A binder for this site on the carbon storage regulator from Bacillales has to cover exposed β-strands where hydrophobic side chains lie beside charged ones. The chemical problem is to bury the first kind without leaving the second short of water or a partner. Every structure and effect described here comes from a prediction model, with no binding measured.

Target sequence: MLIIGREIGQAVIIGGNVKVTAIQFASKLKLAIEAPDDIPIDRVKPDVVKKLRKNYKIIGDTIQIGDSIKVTILQTETKSLRFAIDAPKEVAIYREELLENKASFNQQPAQIS

Starting binder, a 64-residue minibinder: SRRRREIKRRFERLLRREEERIRGMSGREGNRFVVDLYRRNFKDEEFDDDLFIELYIFFLREFR

This is the structural model for those sequences.
């Protein structure tokens, strides 16, 4: 499991073809997810709590992307945002700004209340 | 569906007017901008989470 710091409007790229962006509407934090159309996106119960080493607040449900990728929004005691990303070791995970080429992604909306 | 397409076209036009300004925005500024733009222009519509997210992704893909 990888924990990455993000601010609203910032994204991570997962496996080269999935982009997850933190967004906010009013008081609700949401994820905007861009992925190939054939990859299912589902809400699942968060199970990341058992793996956490710090006092994080879990925001909403975990989003499962395909068979093996799970993303959860965490909030620190200082209200900073983190993504907890659970994925196989071979799946590359980068902050968006570290990639020189932005891949085009198909649109697949998802939400966390 | 015809209403949904009209909303998308109007939202795209509004974004294109601000394209240069948007390029200078931080992620937080962009988020506030998109939310404010949506709320000002579609306040009489019943809120549609799926539509809002779709419009936001269009903003991210085309202008960010």
């Amino acid at each position: 499991m990888l924990i990455i710091g993000r601010e609203i409007g910032q994204a991570v790229i997962i496996g080269g073809n999935v982009k997850v962006t933190a967004i906010q509407f009013a008081s609700k934090l949401k994820l905007a997810i861009e992925a190939p159309d054939d990859i299912p996106i589902d809400r699942v119960k968060p199970d990341v709590v058992k793996k956490l080493r710090k006092n994080y607040k879990i925001i909403g449900d975990t989003i499962q992307i395909g068979d093996s990728i799970k993303v959860t929004i965490l909030q620190t005691e200082t209200k900073s945002l983190r993504f907890a990303i659970d994925a196989p070791k071979e799946v590359a995970i980068y902050r968006e700004e570290l990639l020189e080429n932005k891949a085009s992604f198909n649109q697949q909306p998802a939400q966390i209340s | 569906s015809r209403r949904r397409r009209e909303i998308k076209r109007r939202f795209e036009r509004l974004l294109r007017r601000e394209e240069e300004r948007i390029r200078g925005m931080s992620g937080r500024e962009g988020n506030r901008f998109v939310v404010d733009l949506y709320r000002r222009n579609f306040k009489d519509e019943e809120f549609d989470d799926d539509l809002f997210i779709e419009l936001y992704i269009f903003f991210l893909r085309e202008f960010r």

The binder's second helix meets the target's Ile8, Gln24 and Phe25, while its third runs across the target's Thr21, Ile23, Lys30, Ala32 and Glu34. Each design below carries replacements in the binder and is compared with the reference, the best design up to that point.

The first design changes arginine 61 to phenylalanine and is predicted to weaken binding sharply. Arg61, in the third helix, only grazes the target's Glu34 and Phe105, yet with phenylalanine the model finds no reliable pose. Losing a positive charge near the glutamate may matter, though such light contact hardly explains so large an effect.

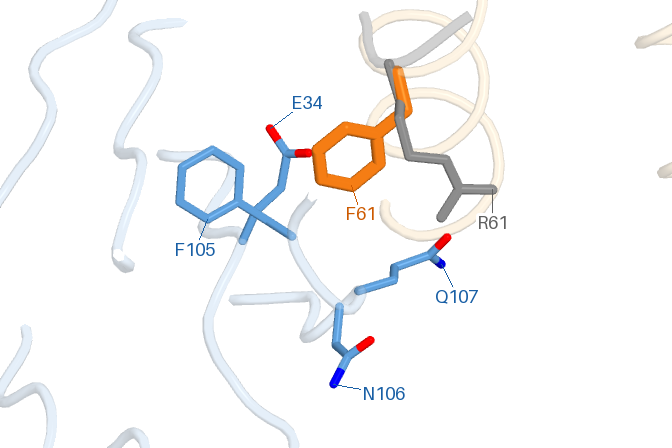
Arginine 61 to phenylalanine, overlaid on the earlier pose near the target's Glu34 and Phe105, with the old side chain gray, the new one orange and target residues blue. The close-ups each come from a single predicted structure, whose polar contacts are dashed; the discussion ignores those that don't recur across predictions.

Tyrosine 56 to phenylalanine, in the same helix, underperforms badly in silico. Tyr56 rests against the target's Ile23, and the variant cannot be placed with confidence. Only the hydroxyl is removed, which suggests that it matters, although no hydrogen bond to the target accounts for this.

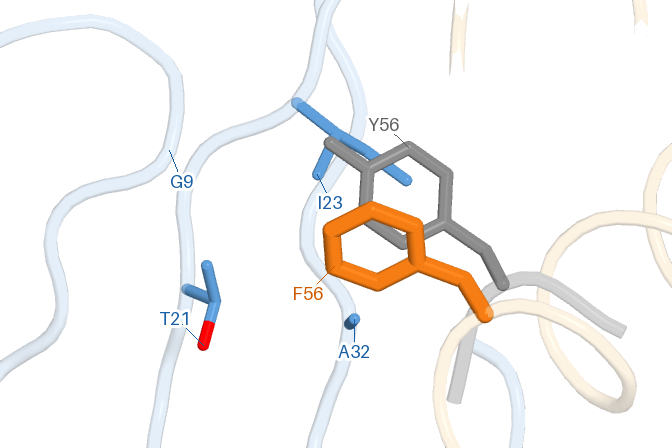
Tyrosine 56 to phenylalanine, beside the target's Gly9, Thr21, Ile23 and Ala32.

With leucine 60 to lysine, the design outperforms the reference in silico. Leu60, also in the third helix, simply lies against the target's Thr21. Lysine keeps that contact and adds a hydrogen bond to the backbone of the target's Gly9 and a salt bridge with its Glu96. A long hydrocarbon stem ending in an amine probably suits this partly polar spot. The pose shifts, bringing binder Asn31 and Phe52 onto the target's Ile23 and taking binder Arg39 off its Phe25. This design becomes the reference.

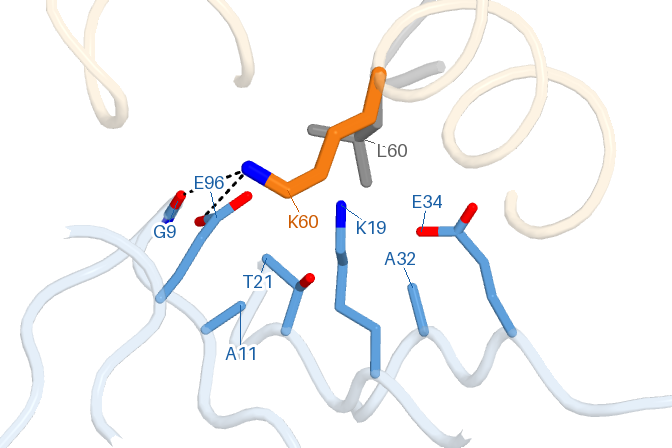
Leucine 60 to lysine, with the target's Gly9, Thr21 and Glu96 among the surrounding residues.

Arginine 28 to asparagine is predicted to weaken binding greatly. In the second helix, Arg28 leans on the target's Ile8 and shares a backbone-to-backbone hydrogen bond with it. Asparagine has the same backbone groups but yields no dependable complex, so the shorter side chain may cover too little of the isoleucine.

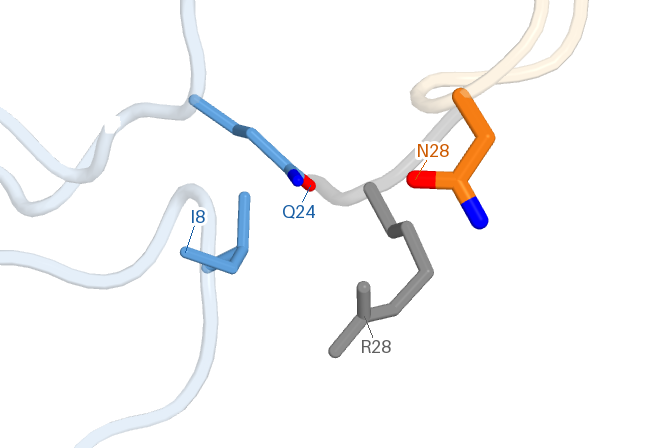
Arginine 28 to asparagine, next to the target's Ile8 and Gln24.

Combining arginine 28 to leucine with asparagine 31 to tyrosine gives a design that underperforms by a wide margin in silico. Asn31, a turn along from Arg28, touches the target's Ile8, Ile23 and Gln24 and hydrogen-bonds to the Gln24 backbone. The variant has no convincing pose. A bulky ring may be unable to reproduce that bond, but the two replacements cannot be judged separately.

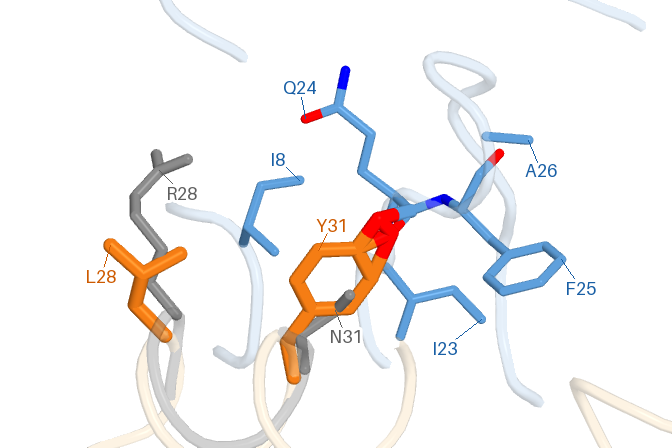
Arginine 28 to leucine and asparagine 31 to tyrosine, near the target's Ile8, Ile23, Gln24 and Phe25.

Glycine 24 to arginine, paired with phenylalanine 47 to leucine, is predicted to weaken binding severely. Binder Gly24, in the first helix, has no lasting contact with the target, whereas Phe47 reaches from a loop to the target's Phe25. The model cannot settle on a complex, and either replacement could be responsible.

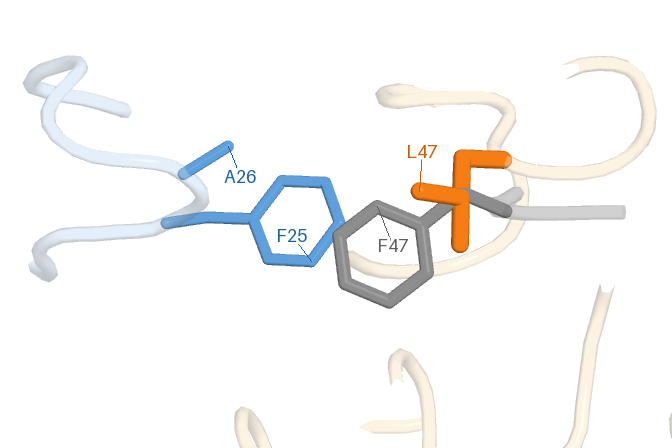
Phenylalanine 47 to leucine, one of the two replacements, beside the target's Phe25 and Ala26.

Made alone, phenylalanine 47 to leucine also falls far below the reference in silico. Again there is no trustworthy pose, so this replacement suffices to cause the loss in this background. Leucine may offer the target's Phe25 less surface than a ring does.

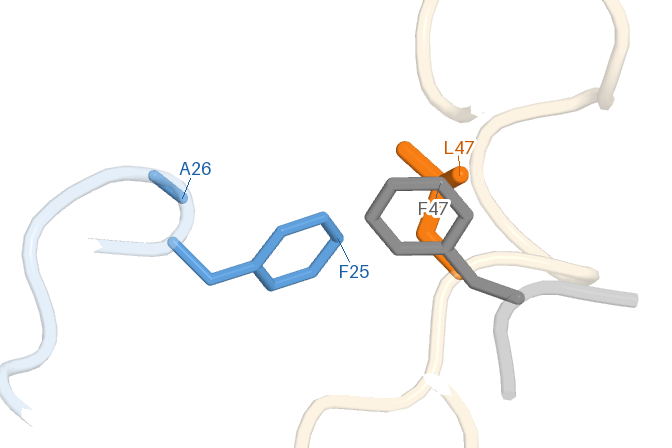
Phenylalanine 47 to leucine alone, by the target's Phe25 and Ala26.

For arginine 16 to tyrosine, the prediction is much weaker binding. Arg16 sits in the first helix and makes no regular contact with the target, yet the binder's placement becomes uncertain. The contacts offer no explanation.

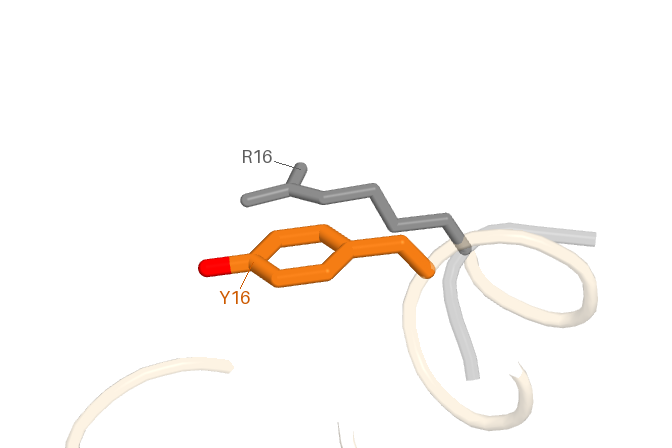
Arginine 16 to tyrosine, overlaid on the earlier pose, with no target residue near enough to draw.

The design with phenylalanine 52 to valine underperforms heavily in silico. From the third helix, Phe52 spans the target's Ile23 and Phe25, and valine leaves no well-defined complex. It is probably too short to cover both, and its β-branched shape is less comfortable in a helix.

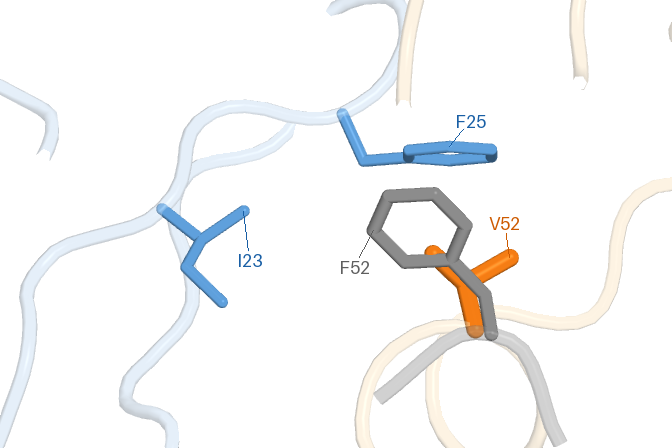
Phenylalanine 52 to valine, facing the target's Ile23 and Phe25.

Changing tyrosine 56 to glutamate is predicted to weaken binding drastically. In the reference, Tyr56 lies over the target's Thr21, Ile23 and Ala32, while the variant gives no credible pose. Burying a carboxylate on this largely nonpolar patch is likely to be costly. Since phenylalanine also fares poorly, the position may need both the ring and its polar tip.

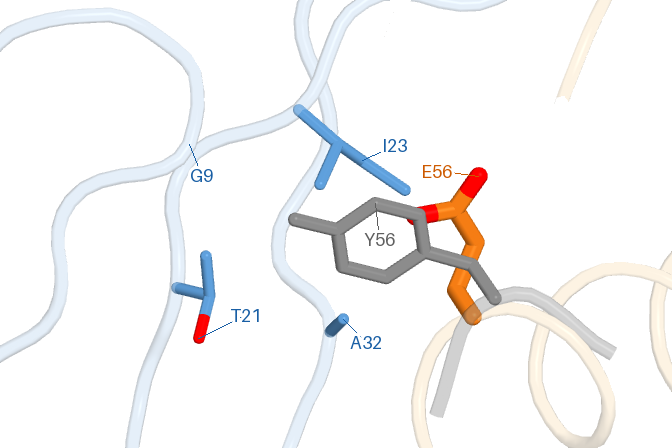
Tyrosine 56 to glutamate, overlaid on the earlier pose by the target's Gly9, Thr21, Ile23 and Ala32.

Tyrosine 56 to tryptophan together with isoleucine 57 to leucine underperforms in silico. Tryptophan keeps the target's Thr21 and Ile23 but trades its Ala32 for Gly9, while leucine touches the target's Ala32 and Glu34 just as isoleucine does. Elsewhere, binder Arg28, Asn31 and Lys60 lose their packing against the target's Ile8, Ile23 and Thr21, respectively. The larger ring may displace its neighbours, though neither replacement is tested alone.

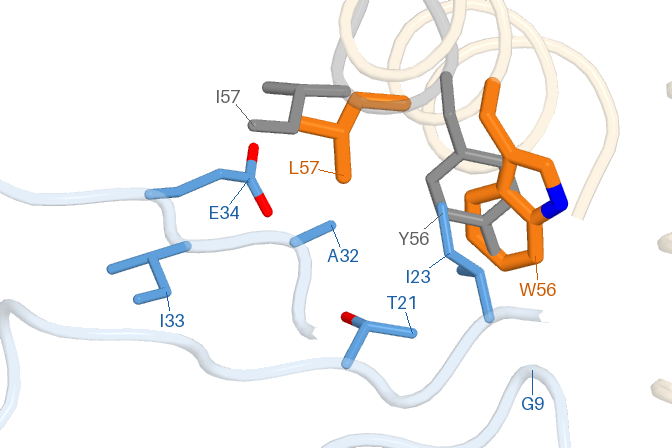
Tyrosine 56 to tryptophan and isoleucine 57 to leucine, over the target's Gly9, Thr21, Ile23, Ala32 and Glu34.

Lengthening aspartate 49 to glutamate is predicted to weaken binding. Asp49, early in the third helix, forms a salt bridge with the target's Lys30 and touches its Phe25. Glutamate retains the bridge but loses Phe25, and binder Phe52 and Tyr56 slip off the target's Ile23 and Thr21, respectively. The shorter acid appears to pair the charges at a spacing that better suits the nearby packing.

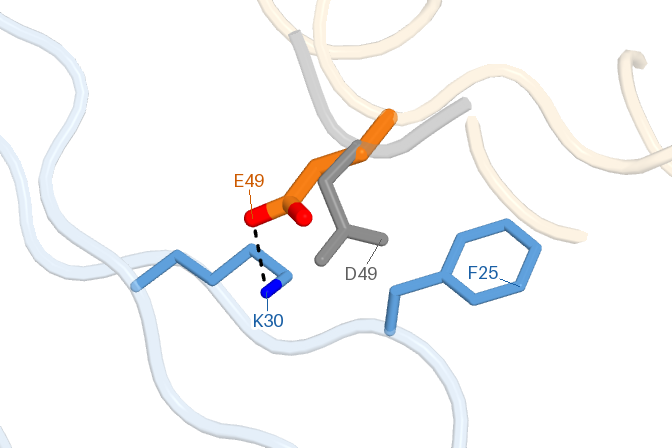
Aspartate 49 to glutamate, beside the target's Phe25 and Lys30.

Phenylalanine 47 to leucine, now with arginine 64 to glutamine, outperforms the reference in silico. Leu47 takes over the contact with the target's Phe25, and binder Lys60 loses its packing on the target's Thr21. Neither arginine nor glutamine at the binder's C-terminus engages the target consistently. Because Leu47 alone does so poorly, Gln64 evidently changes how it is tolerated, but the contacts do not show why, and Gln64 is not tested by itself. Both replacements enter the reference.

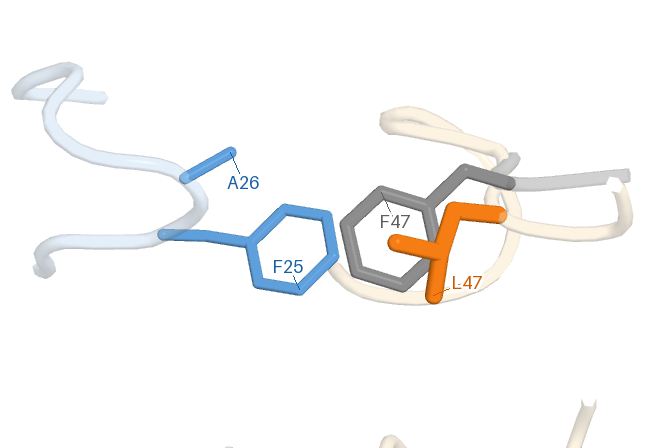
Phenylalanine 47 to leucine, from the design that also carries Gln64, against the target's Phe25 and Ala26.

Arginine 28 to tyrosine underperforms this reference in silico. Tyrosine still touches the target's Ile8, but the backbone hydrogen bond disappears and binder Leu47 leaves the target's Phe25. Taken with the asparagine result, this suggests that a long, flexible side chain best covers Ile8 while letting the backbones meet.

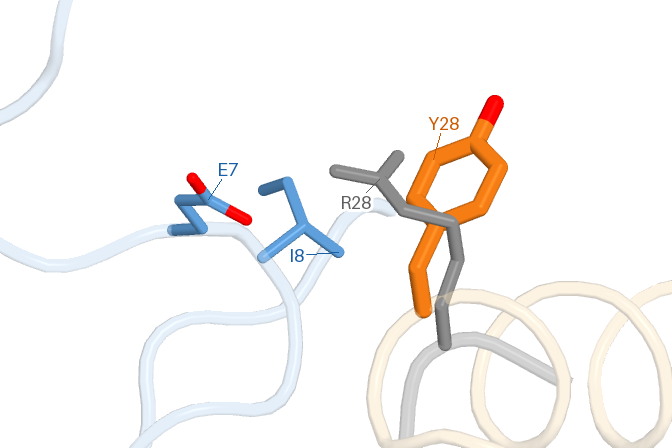
Arginine 28 to tyrosine, near the target's Glu7 and Ile8.

Replacing lysine 43 with proline is predicted to strengthen binding. Neither residue holds a contact with the target from this loop between the second and third helices. The pose shifts, and binder Asn31, Tyr38 and Asp49 stop packing against the target's Ile23, Phe25 and Lys30, respectively, although the Asp49 salt bridge survives. These losses do not explain the gain; proline may help by stiffening the loop. Pro43 is carried into the reference.

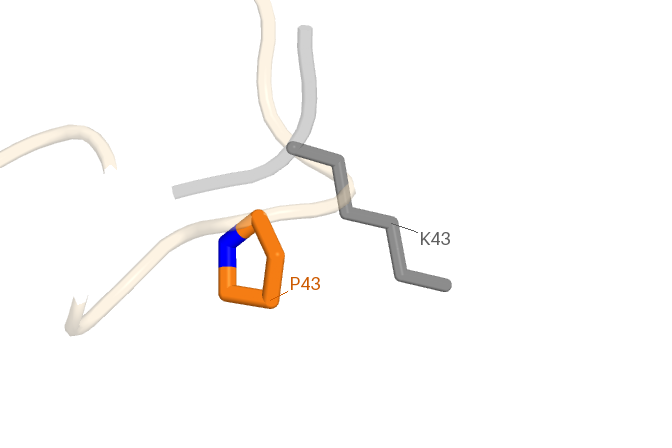
Lysine 43 to proline, with the old binder overlaid on the new pose and no target residue close enough to draw.

With asparagine 31 to threonine, predicted binding weakens steeply. Asn31 fits against the target's Ile8 and Gln24 and hydrogen-bonds to the Gln24 backbone, whereas the threonine design has no reliable placement. Threonine is polar too, but it is shorter and branched, and may not reach that backbone.

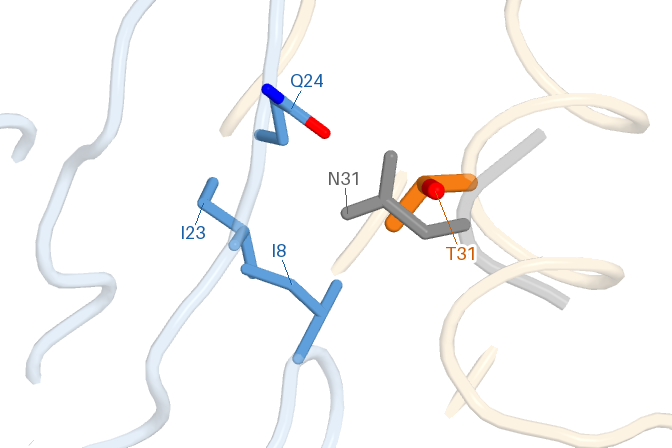
Asparagine 31 to threonine, among the target's Ile8, Ile23 and Gln24.

The best design overall carries lysine 43 to proline, phenylalanine 47 to leucine, leucine 60 to lysine and arginine 64 to glutamine. It far outperforms the starting binder in silico, and its interface is predicted with confidence.

Final sequence: SRRRREIKRRFERLLRREEERIRGMSGREGNRFVVDLYRRNFPDEELDDDLFIELYIFFKREFQ

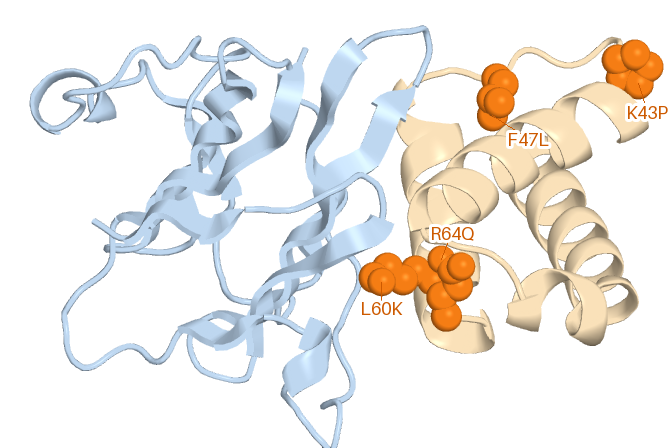
The whole final complex, with the target pale blue, the binder pale orange and side chains that differ from the start shown as orange spheres.

The predictions favor a hydrophobic centre bordered by well-spaced polar contacts. In the centre, the binder needs a large aromatic at position 52 over the target's Ile23 and Phe25, and tyrosine at 56 over its Thr21 and Ile23. Binder Val35 and Leu47 add cover for the target's Phe25, and Ile53 and Ile57 for its Ala32. At the border, the favored residues are arginine at 28 against the target's Ile8, asparagine at 31 for its Gln24 backbone, aspartate at 49 for its Lys30, lysine at 60 for its Gly9 backbone and Glu96, and arginine at 61, which ends up in a salt bridge with its Glu34.

The same predictions argue against shrinking the central aromatics, putting an acid at 56, lengthening the acid at 49, shortening the side chains at 28 or 31, and placing rings at 28 or 61. Positions away from the interface count too: the model prefers proline at 43 and arginine at 16, and among these designs it accepts leucine at 47 only alongside glutamine at 64.